The target is a HEAT repeat domain-containing protein from Dyella.

Target sequence: MEFASRLASEDQREKFWACYNELREYCEHQSVAGYDHPFLWETLADFTPDDDVAIPLYLRALDGASAPELVDYRVSIRFALAERHKNKGDGLLARELAIAADDEAKQIDDLELRRRISSFLLARE

Starting binder sequence: SEKSLKQRLADKADEYGLRVEFVAVVIEVFYAFPGKSEEQILLMAFEKFLRELPYLKEERRRRQ

Predicted structure:
Amino acid sequence: MEFASRLASEDQREKFWACYNELREYCEHQSVAGYDHPFLWETLADFTPDDDVAIPLYLRALDGASAPELVDYRVSIRFALAERHKNKGDGLLARELAIAADDEAKQIDDLELRRRISSFLLARE
Amino acid sequence: SEKSLKQRLADKADEYGLRVEFVAVVIEVFYAFPGKSEEQILLMAFEKFLRELPYLKEERRRRQ
């Protein structure tokens, strides 16, 4: 199947951003209502295509993930930030974030994530 | 693969053009089931997404 139908969906891209903005407003409402959690912002960021929009959301998630029991979130968020910065060509910051994620990854049971971080750090440009 | 479960399920939802709707379901399930792991939340959310797929497709179409 060709990508022609997907590429011809320019007005569907516009509807994506309209729906996305509604979702973002829902997330803000949850936060104000006392249901703020790093999962909320990490998840919104994970599905945000634009790196420049996603990075602030990951940083907001990370800011809320300081408690000792939230280490899994800190690892996943820092690695997601590393991937975004690498996509933007900021390889030094990307590597620093991935190293920080790797350091705490020793404390988590998510073997798939730990492997992905290791692969990222061993990869060449 | 290099993709997380979250990314893989979102990509499947994107094949229907409904990635944002899937994300909304993930967040809904997360708040509805506070004792579940992220993996459980994601799988439950994808199952719910598929069950609600006809409604989600119609709702997206009506926004046009």
């Amino acid at each position: 199947m060709e990508f022609a139908s997907r590429l011809a969906s320019e007005d569907q891209r516009e509807k994506f951003w309209a729906c996305y903005n509604e979702l973002r407003e829902y997330c803000e409402h949850q936060s104000v209502a006392g249901y703020d959690h790093p999962f909320l912002w990490e998840t919104l960021a994970d599905f945000t295509p634009d790196d420049d929009v996603a990075i602030p959301l990951y940083l907001r998630a990370l800011d809320g993930a300081s408690a000792p029991e939230l280490v899994d979130y800190r690892v996943s968020i820092r690695f997601a930030l590393a991937e975004r910065h690498k996509n933007k060509g900021d390889g030094l910051l990307a590597r620093e974030l991935a190293i920080a994620a790797d350091d705490e990854a020793k404390q988590i049971d998510d073997l798939e994530l730990r492997r992905r971080i290791s692969s990222f750090l061993l990869a060449r440009e | 693969s290099e993709k997380s479960l979250k990314q893989r399920l979102a990509d499947k939802a994107d094949e229907y053009g409904l990635r944002v709707e899937f994300v909304a379901v993930v967040i809904e399930v997360f708040y509805a089931f506070p004792g579940k792991s992220e993996e459980q939340i994601l799988l439950m959310a994808f199952e719910k997404f598929l069950r609600e797929l006809p409604y989600l497709k119609e709702e997206r179409r009506r926004r046009q």

Every structure and every verdict on binding here comes from prediction, not measurement.

The first variant, Tyr31→Ser in the binder's second helix, is predicted to bind worse than the starting design. The tyrosine lies against the target's Gln30, Tyr35 and Leu40 and forms a hydrogen bond to the backbone of Tyr35. Serine only grazes Gln30, and the binder shifts. It keeps a hydroxyl but seems too short to replace the ring's packing. The starting design remains the current lead.

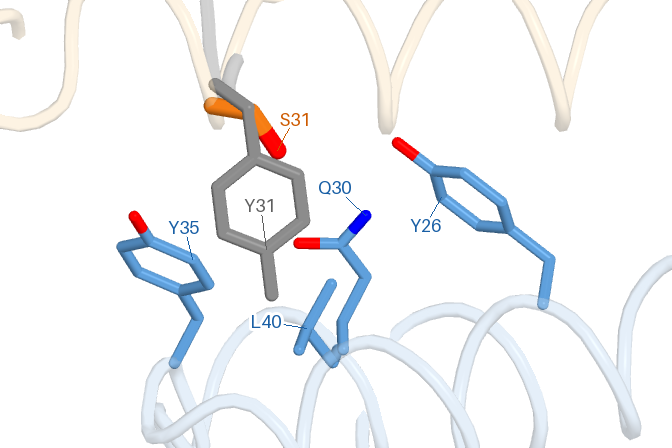
Tyr31→Ser, with the old side chain in gray, the new one in orange and target residues Tyr26, Gln30, Tyr35 and Leu40 in blue. The close-ups each come from a single predicted structure, whose polar contacts are dashed; the discussion ignores those that don't recur across predictions.

With Arg60→Thr, in the third helix, predicted binding is essentially unchanged. Arginine rests on the target's Cys19, whereas threonine finds no lasting partner. The pose moves, bringing binder Glu2 against target Arg116. Either the Cys19 contact is worth little or the new one offsets it. The mutation is not kept.

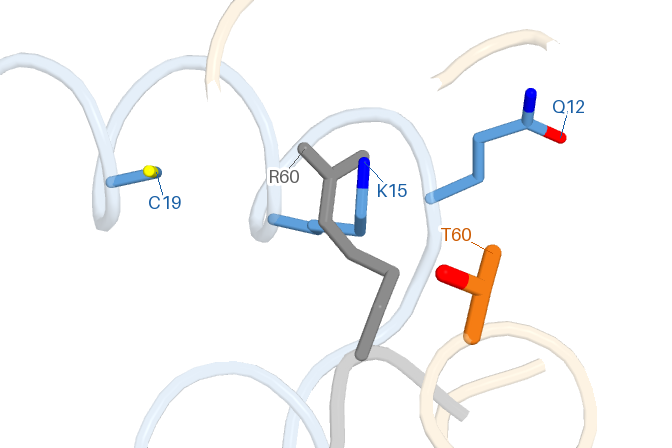
Arg60→Thr, shown with target Gln12, Lys15 and Cys19.

Computed binding goes down sharply with Lys6→Ile/Ile41→Leu. In the current lead, Lys6 of the first helix forms a hydrogen bond to target Thr43 and a salt bridge to Asp46, and lies against Phe47. Binder Ile41, in the third helix, merely brushes target Phe39. The variant cannot be placed reliably on the target, so its contacts are unknown and the loss cannot be assigned to either mutation.

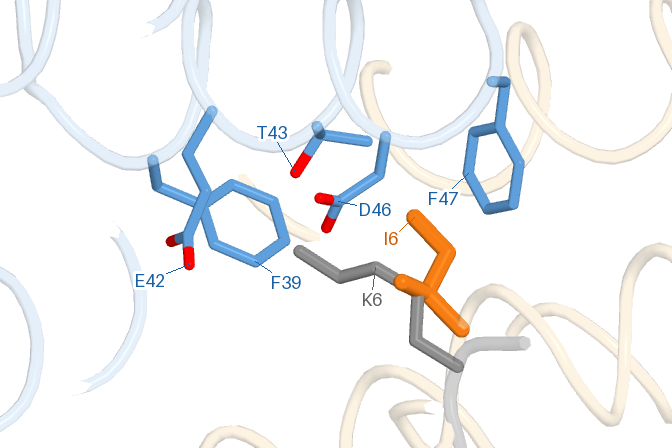
Lys6→Ile, overlaid on the current lead's pose, with target Phe39, Glu42, Thr43, Asp46 and Phe47.

Ala10→Ile, also in the first helix, makes the modelled interaction weaker. Both side chains touch the target's Phe47, so the extra carbons recruit no new partner. A bulky, β-branched residue may fit less comfortably here than helix-friendly alanine, although the contacts alone do not show why. Alanine stays.

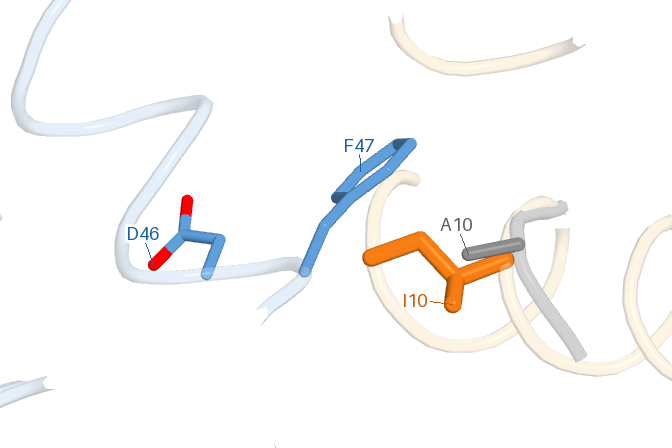
Ala10→Ile beside target Asp46 and Phe47, with the earlier binder overlaid on the variant's pose.

The variant Lys6→Glu/Glu38→Pro is predicted to bind far worse. No dependable pose emerges, but chemistry suggests a liability in each mutation. Glutamate puts a negative charge where lysine paired with the target's Asp46. Proline replaces a third-helix residue that leans on target Phe39, and it restricts the backbone and removes its amide hydrogen. Either or both could be responsible, and neither is kept.

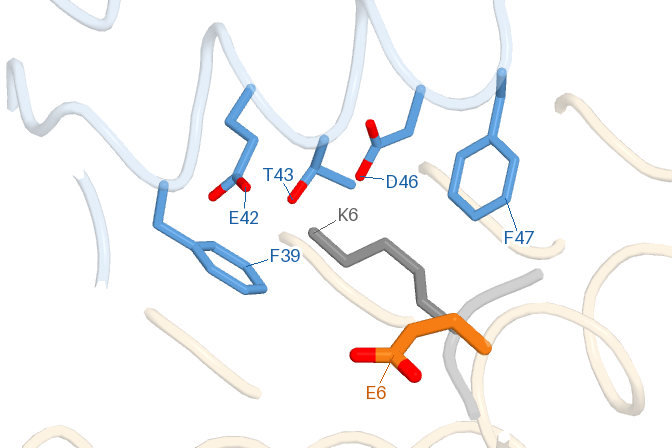
Lys6→Glu, overlaid on the current lead's pose, near target Glu42, Thr43, Asp46 and Phe47.

Val26→Tyr, in the second helix, leaves computed binding about level. Valine meets the target's Phe39, and the larger tyrosine reaches Thr43 as well. Binder Ile27 also gains those two partners, but binder Tyr31 loses target Gln30 and binder Glu38 loses target Phe39. The ring appears to redistribute the packing without net benefit, and valine is retained.

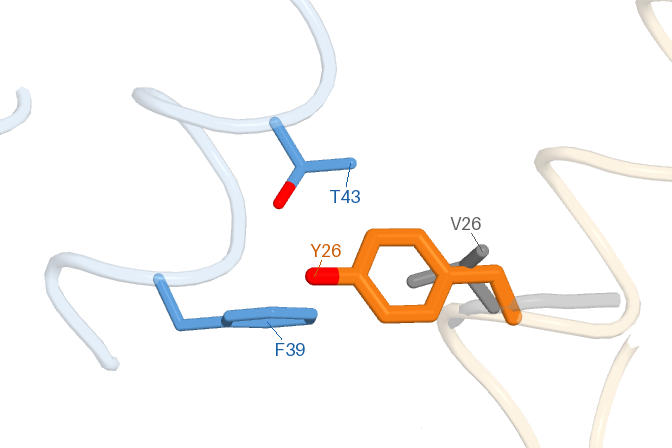
Val26→Tyr, shown with target Phe39 and Thr43.

Predicted binding is greatly reduced by Ser1→Tyr/Glu21→Met. Ser1, at the binder's amino terminus, has no persistent contact with the target, and Glu21 in the second helix only skims target Cys19. Such sparse contacts do not explain the loss, and the variant gives no trustworthy pose to inspect. It is set aside.

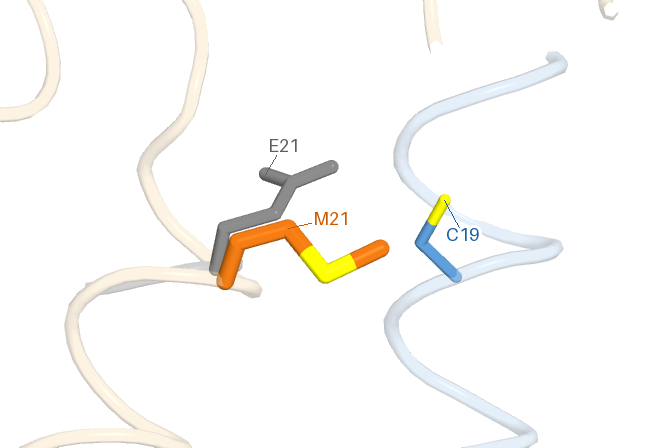
Glu21→Met, overlaid on the current lead's pose, with target Cys19.

With Ile27→Met, in the second helix, the modelled interaction gets stronger. Isoleucine contacts the target's Tyr26 and Leu40. Methionine keeps both and extends to target Leu23, Cys27, Thr43 and Leu44. Its longer, unbranched and flexible side chain probably settles further into this largely nonpolar patch between target helices. This variant becomes the current lead.

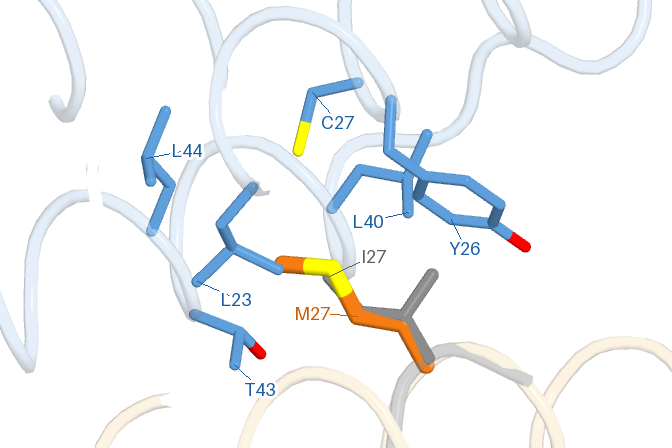
Ile27→Met among target Leu23, Tyr26, Cys27, Leu40, Thr43 and Leu44.

Glu38→Tyr sends computed binding down steeply. The glutamate touches target Phe39 and sits near the like-charged target Glu42. Tyrosine preserves the Phe39 contact and removes the repulsion, so the contacts do not account for the result. One possibility is that a large, rigid ring is hard to accommodate at this end of the third helix. Glu38 stays.

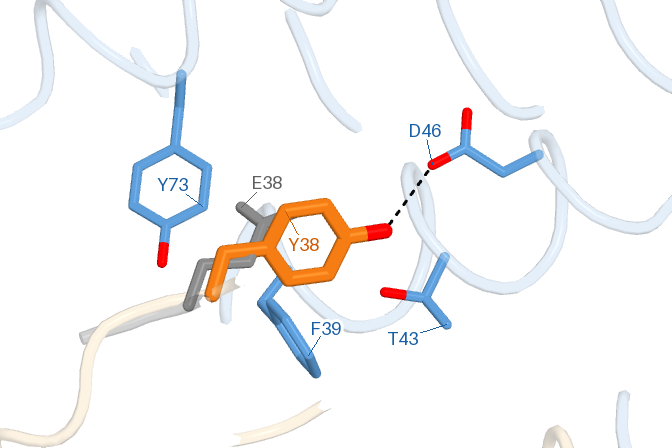
Glu38→Tyr, shown with target Phe39, Thr43, Asp46 and Tyr73.

Arg8→Lys/Arg63→Ala is predicted to bind worse than the current lead. Arg8, in the first helix, forms a salt bridge with target Glu112, while Arg63, late in the third, lies against target Glu22 and pairs with its charge. Neither replacement holds a contact. Lysine is still positive, but may lack the reach of arginine's guanidinium group. The two losses cannot be weighed separately, and the pair is dropped.

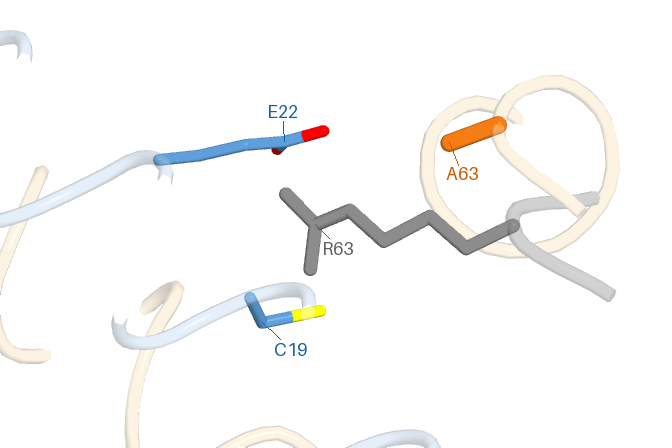
Arg63→Ala, shown with target Cys19 and Glu22.

For Glu39→Tyr/Arg63→Ile, both in the third helix, predicted binding is improved. Binder position 39 has no stable target contact before or after. Ile63 gives up the salt bridge to target Glu22 and rests on target Lys15, whose long methylene chain can suit a nonpolar neighbor. Binder Arg60 also gains Lys15 as binder Gln64 loses it, and binder Tyr31 picks up target Tyr26. The Glu22 salt bridge thus looks replaceable, though neither mutation can be credited alone. Both pass into the current lead.

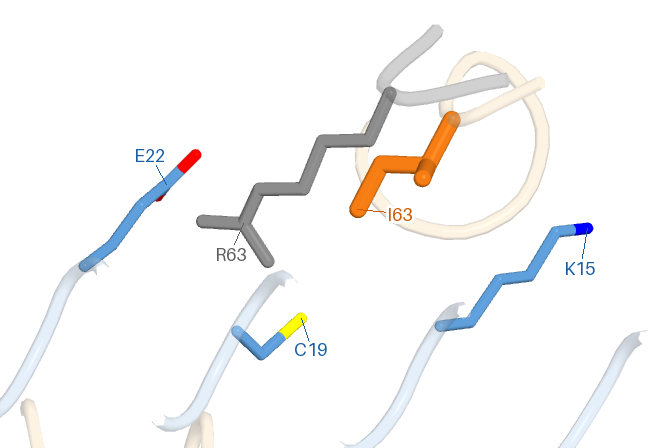
Arg63→Ile, shown with target Lys15, Cys19 and Glu22.

Computed binding goes up by a large margin with Phe30→Ile, in the second helix. Isoleucine touches the same target residues as phenylalanine, His37 and Phe39, but the binder as a whole repositions. Its Glu2 gains a salt bridge to target Arg115, and its Lys6 gains one to target Glu42 along with a contact to Phe39. In exchange, Lys6 stops packing against target Asp46 and Phe47, and binder Val20 leaves target Phe16. The smaller side chain plausibly allows a better overall seating while preserving local nonpolar contact. This variant is now the current lead.

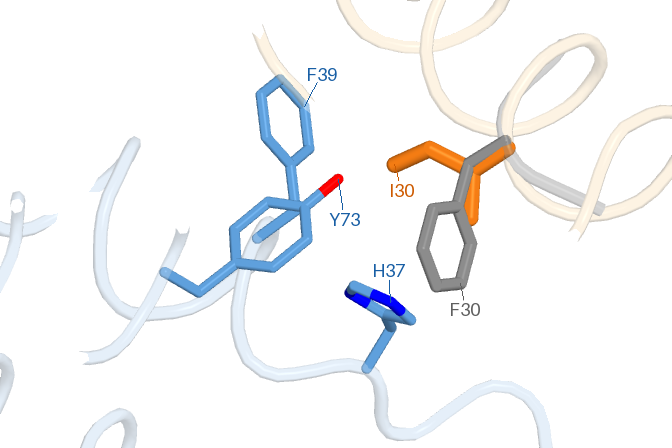
Phe30→Ile beside target His37, Phe39 and Tyr73, with the earlier binder overlaid on the variant's pose.

Glu38→Lys makes little difference to predicted binding. In the repositioned lead, Glu38 lies against the target's Asp72 and Tyr73, with a backbone hydrogen bond to Asp72 and a further hydrogen bond to Ser76. Lysine keeps all of these and turns the repulsion from target Glu42 into a salt bridge, while binder Leu42 gains target Phe39. The new ion pair may earn little because water competes for both charges. The mutation is not adopted.

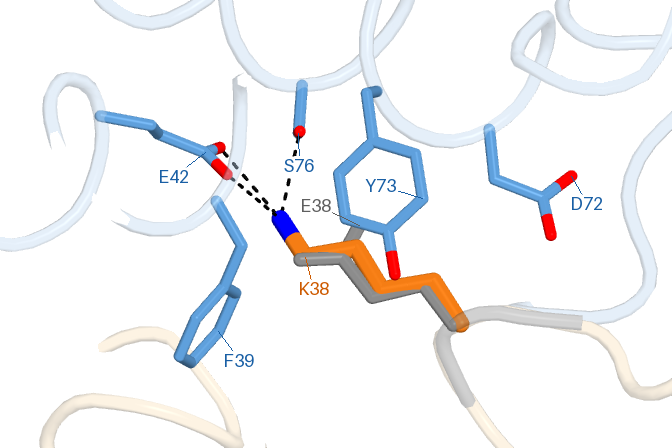
Glu38→Lys, shown with target Phe39, Glu42, Asp72, Tyr73 and Ser76.

The modelled interaction holds roughly steady with Lys6→Gln/Gln40→Asn. Gln6 loses lysine's salt bridges to target Glu42 and Asp46, but still lies along Phe39 and Thr43 and forms hydrogen bonds to Thr43 and Asp46. In the third helix, Asn40 turns a glancing contact with target Asp109 into a hydrogen bond. Other packing is traded, with binder Gln7 gaining target Asp46 and binder Ala10 losing target Phe47, for example. Gains and losses may cancel, and the current lead stands.

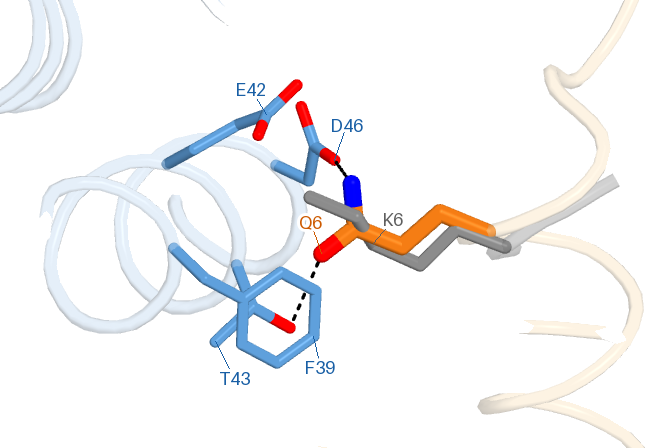
Lys6→Gln, shown with target Phe39, Glu42, Thr43 and Asp46.

Glu38→Gln is predicted to bind about as well as the current lead. The amide is close to glutamate in size and keeps the contacts with target Asp72, Tyr73 and Ser76 while removing the negative charge near target Glu42. Since neither neutralizing nor reversing that charge helps, the repulsion seems to cost little. Glutamate is retained.

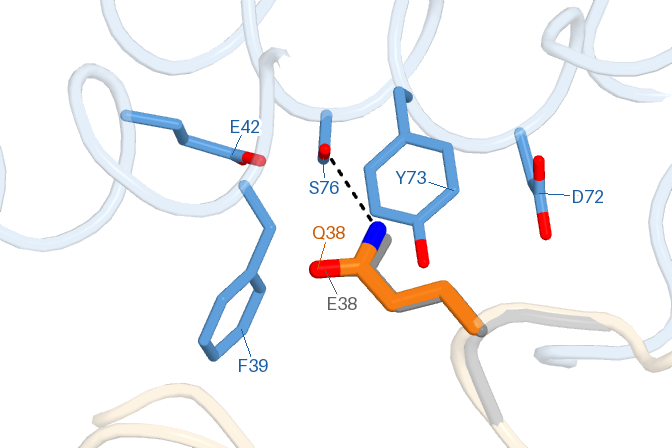
Glu38→Gln beside target Glu42, Asp72, Tyr73 and Ser76.

With Met27→Val, computed binding scarcely moves. In the present pose, methionine contacts the target's Tyr26, His37, Phe39 and Leu40. Valine keeps only Tyr26 and Phe39, and binder Tyr31 loses target His37. Methionine's earlier advantage over isoleucine may have depended on the earlier pose, as a short nonpolar side chain now serves about equally well. Met27 stays in the current lead.

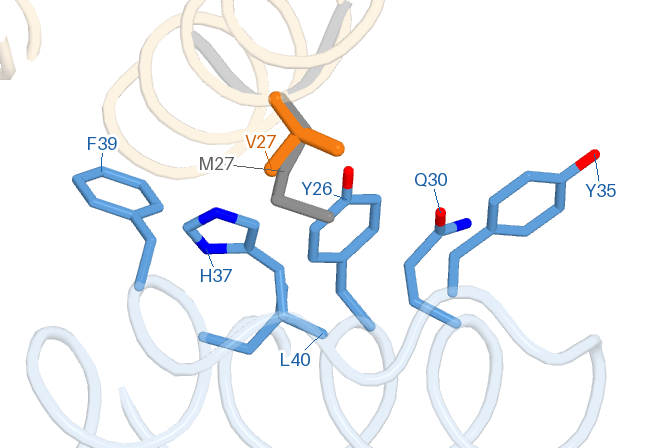
Met27→Val among target Tyr26, Gln30, Tyr35, His37, Phe39 and Leu40.

Tyr31→Met/Glu38→Ala leaves predicted binding about the same. Met31 holds on to target Tyr35 but not His37. Ala38 loses the hydrogen bond to target Ser76 and the repulsion from Glu42, yet keeps the backbone hydrogen bond to Asp72 and the packing against Asp72 and Tyr73. Binder Lys6 and Ala10 lose their packing with target Thr43 and Phe47, respectively. Unless the mutations offset each other, position 38 needs little side chain in this pose, and position 31 can manage with a long nonpolar one. Neither is carried forward.

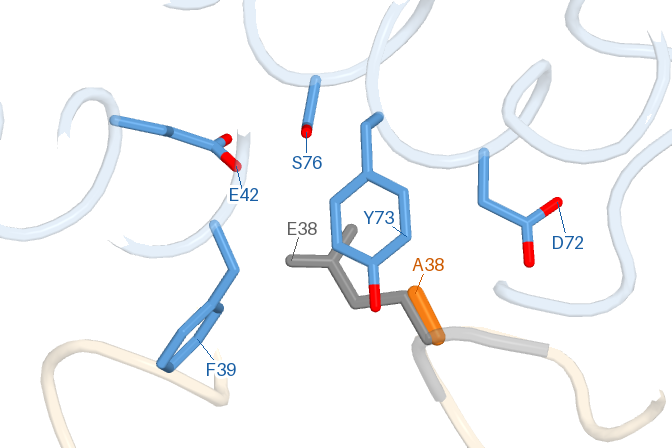
Glu38→Ala, shown with target Phe39, Glu42, Asp72, Tyr73 and Ser76.

With Met27→Arg/Leu42→Tyr, the modelled interaction gets much weaker. Met27 is surrounded by the target's Tyr26, His37, Phe39 and Leu40, whereas Leu42 in the third helix only just reaches Phe39. The variant has no reliable bound arrangement. Placing a charge among mostly aromatic and aliphatic groups is a likely penalty, but the bulk of the new tyrosine could also contribute. Both mutations are discarded.

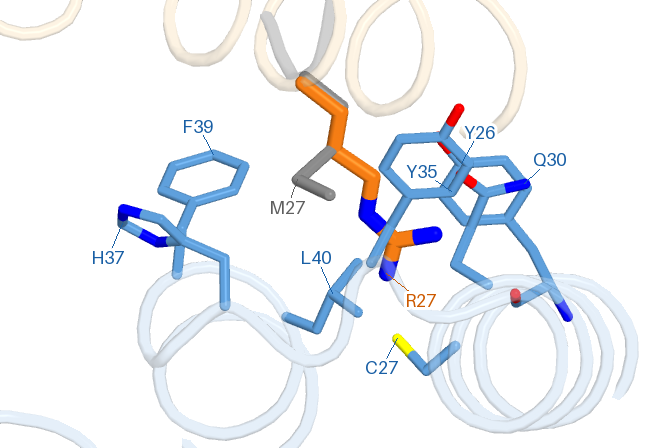
Met27→Arg, overlaid on the current lead's pose, with target Tyr26, Tyr35, His37, Phe39 and Leu40.

For Lys6→Leu, predicted binding is effectively unchanged. Leucine cannot form lysine's salt bridges or hydrogen bond, but it fits against target Phe39, Glu42 and Thr43. Elsewhere, binder Glu2 gains a salt bridge to target Arg116, binder Gln7 and Met27 reach target Asp46 and Tyr35, respectively, and binder Tyr31 loses target His37. A positive charge at position 6 therefore appears dispensable in this pose, perhaps because packing and these adjustments compensate. The mutation is not taken up.

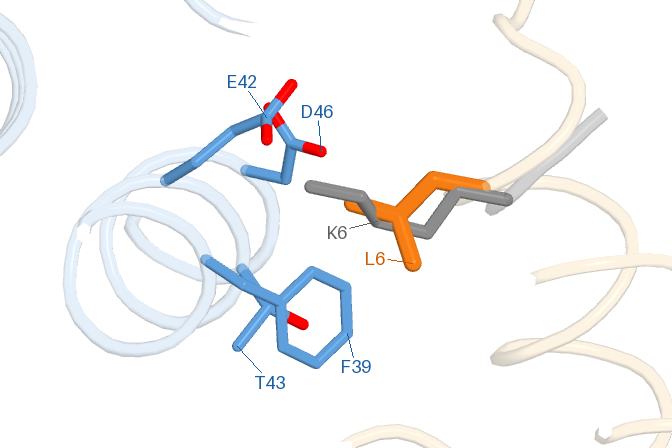
Lys6→Leu, shown with target Phe39, Glu42, Thr43 and Asp46.

The best design overall carries Ile27→Met/Phe30→Ile/Glu39→Tyr/Arg63→Ile. It is predicted to bind far better than the starting design, and its interface is modelled with confidence.

Final binder sequence: SEKSLKQRLADKADEYGLRVEFVAVVMEVIYAFPGKSEYQILLMAFEKFLRELPYLKEERRRIQ

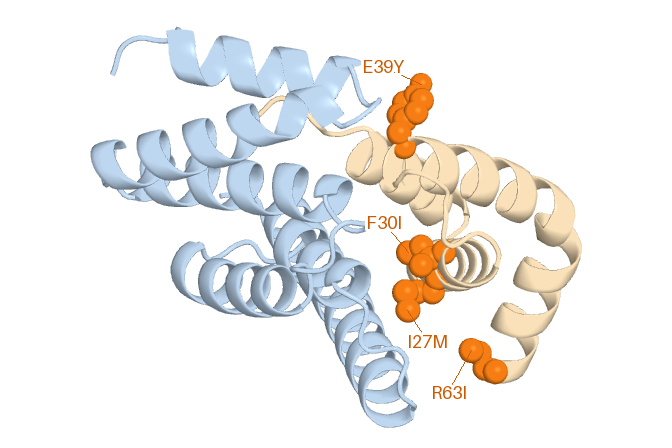
The whole final complex, with the target in pale blue, the binder in pale orange and the side chains that differ from the start as orange spheres.

The predictions favor a binder whose second helix presents a nonpolar face, formed by Val20, Val23, Val26, Met27, Ile30 and Tyr31, to the target's Leu23, Tyr26, Tyr35, His37, Phe39 and Leu40. Fit seems to matter more than bulk. Position 30 strongly prefers isoleucine to phenylalanine, position 27 accepts methionine or valine in the final pose, and position 31 appears to need a side chain long enough to pack against target Tyr35. On the first helix, alanine is favored over isoleucine at position 10, opposite target Phe47.

Around this core, binder Glu2 and Arg8 pair with target Arg115 and Glu112, binder Arg60 pairs with target Glu22, and binder Tyr39 comes to rest on target Asp109 and Asp110, although no variant isolates the worth of these contacts. In the final pose, position 6 tolerates lysine, glutamine or leucine, all lying along target Phe39 and Thr43. Position 38 tolerates glutamate, lysine, glutamine or alanine, all keeping the backbone hydrogen bond to target Asp72, and an added salt bridge there brings no computed gain.

The predictions disfavor serine at binder position 31, isoleucine at 10 and tyrosine at 38, each tested alone before the binder repositioned. With less certainty, because they come from paired mutations, they also warn against a charge at 27, glutamate or isoleucine at 6, and proline at 38.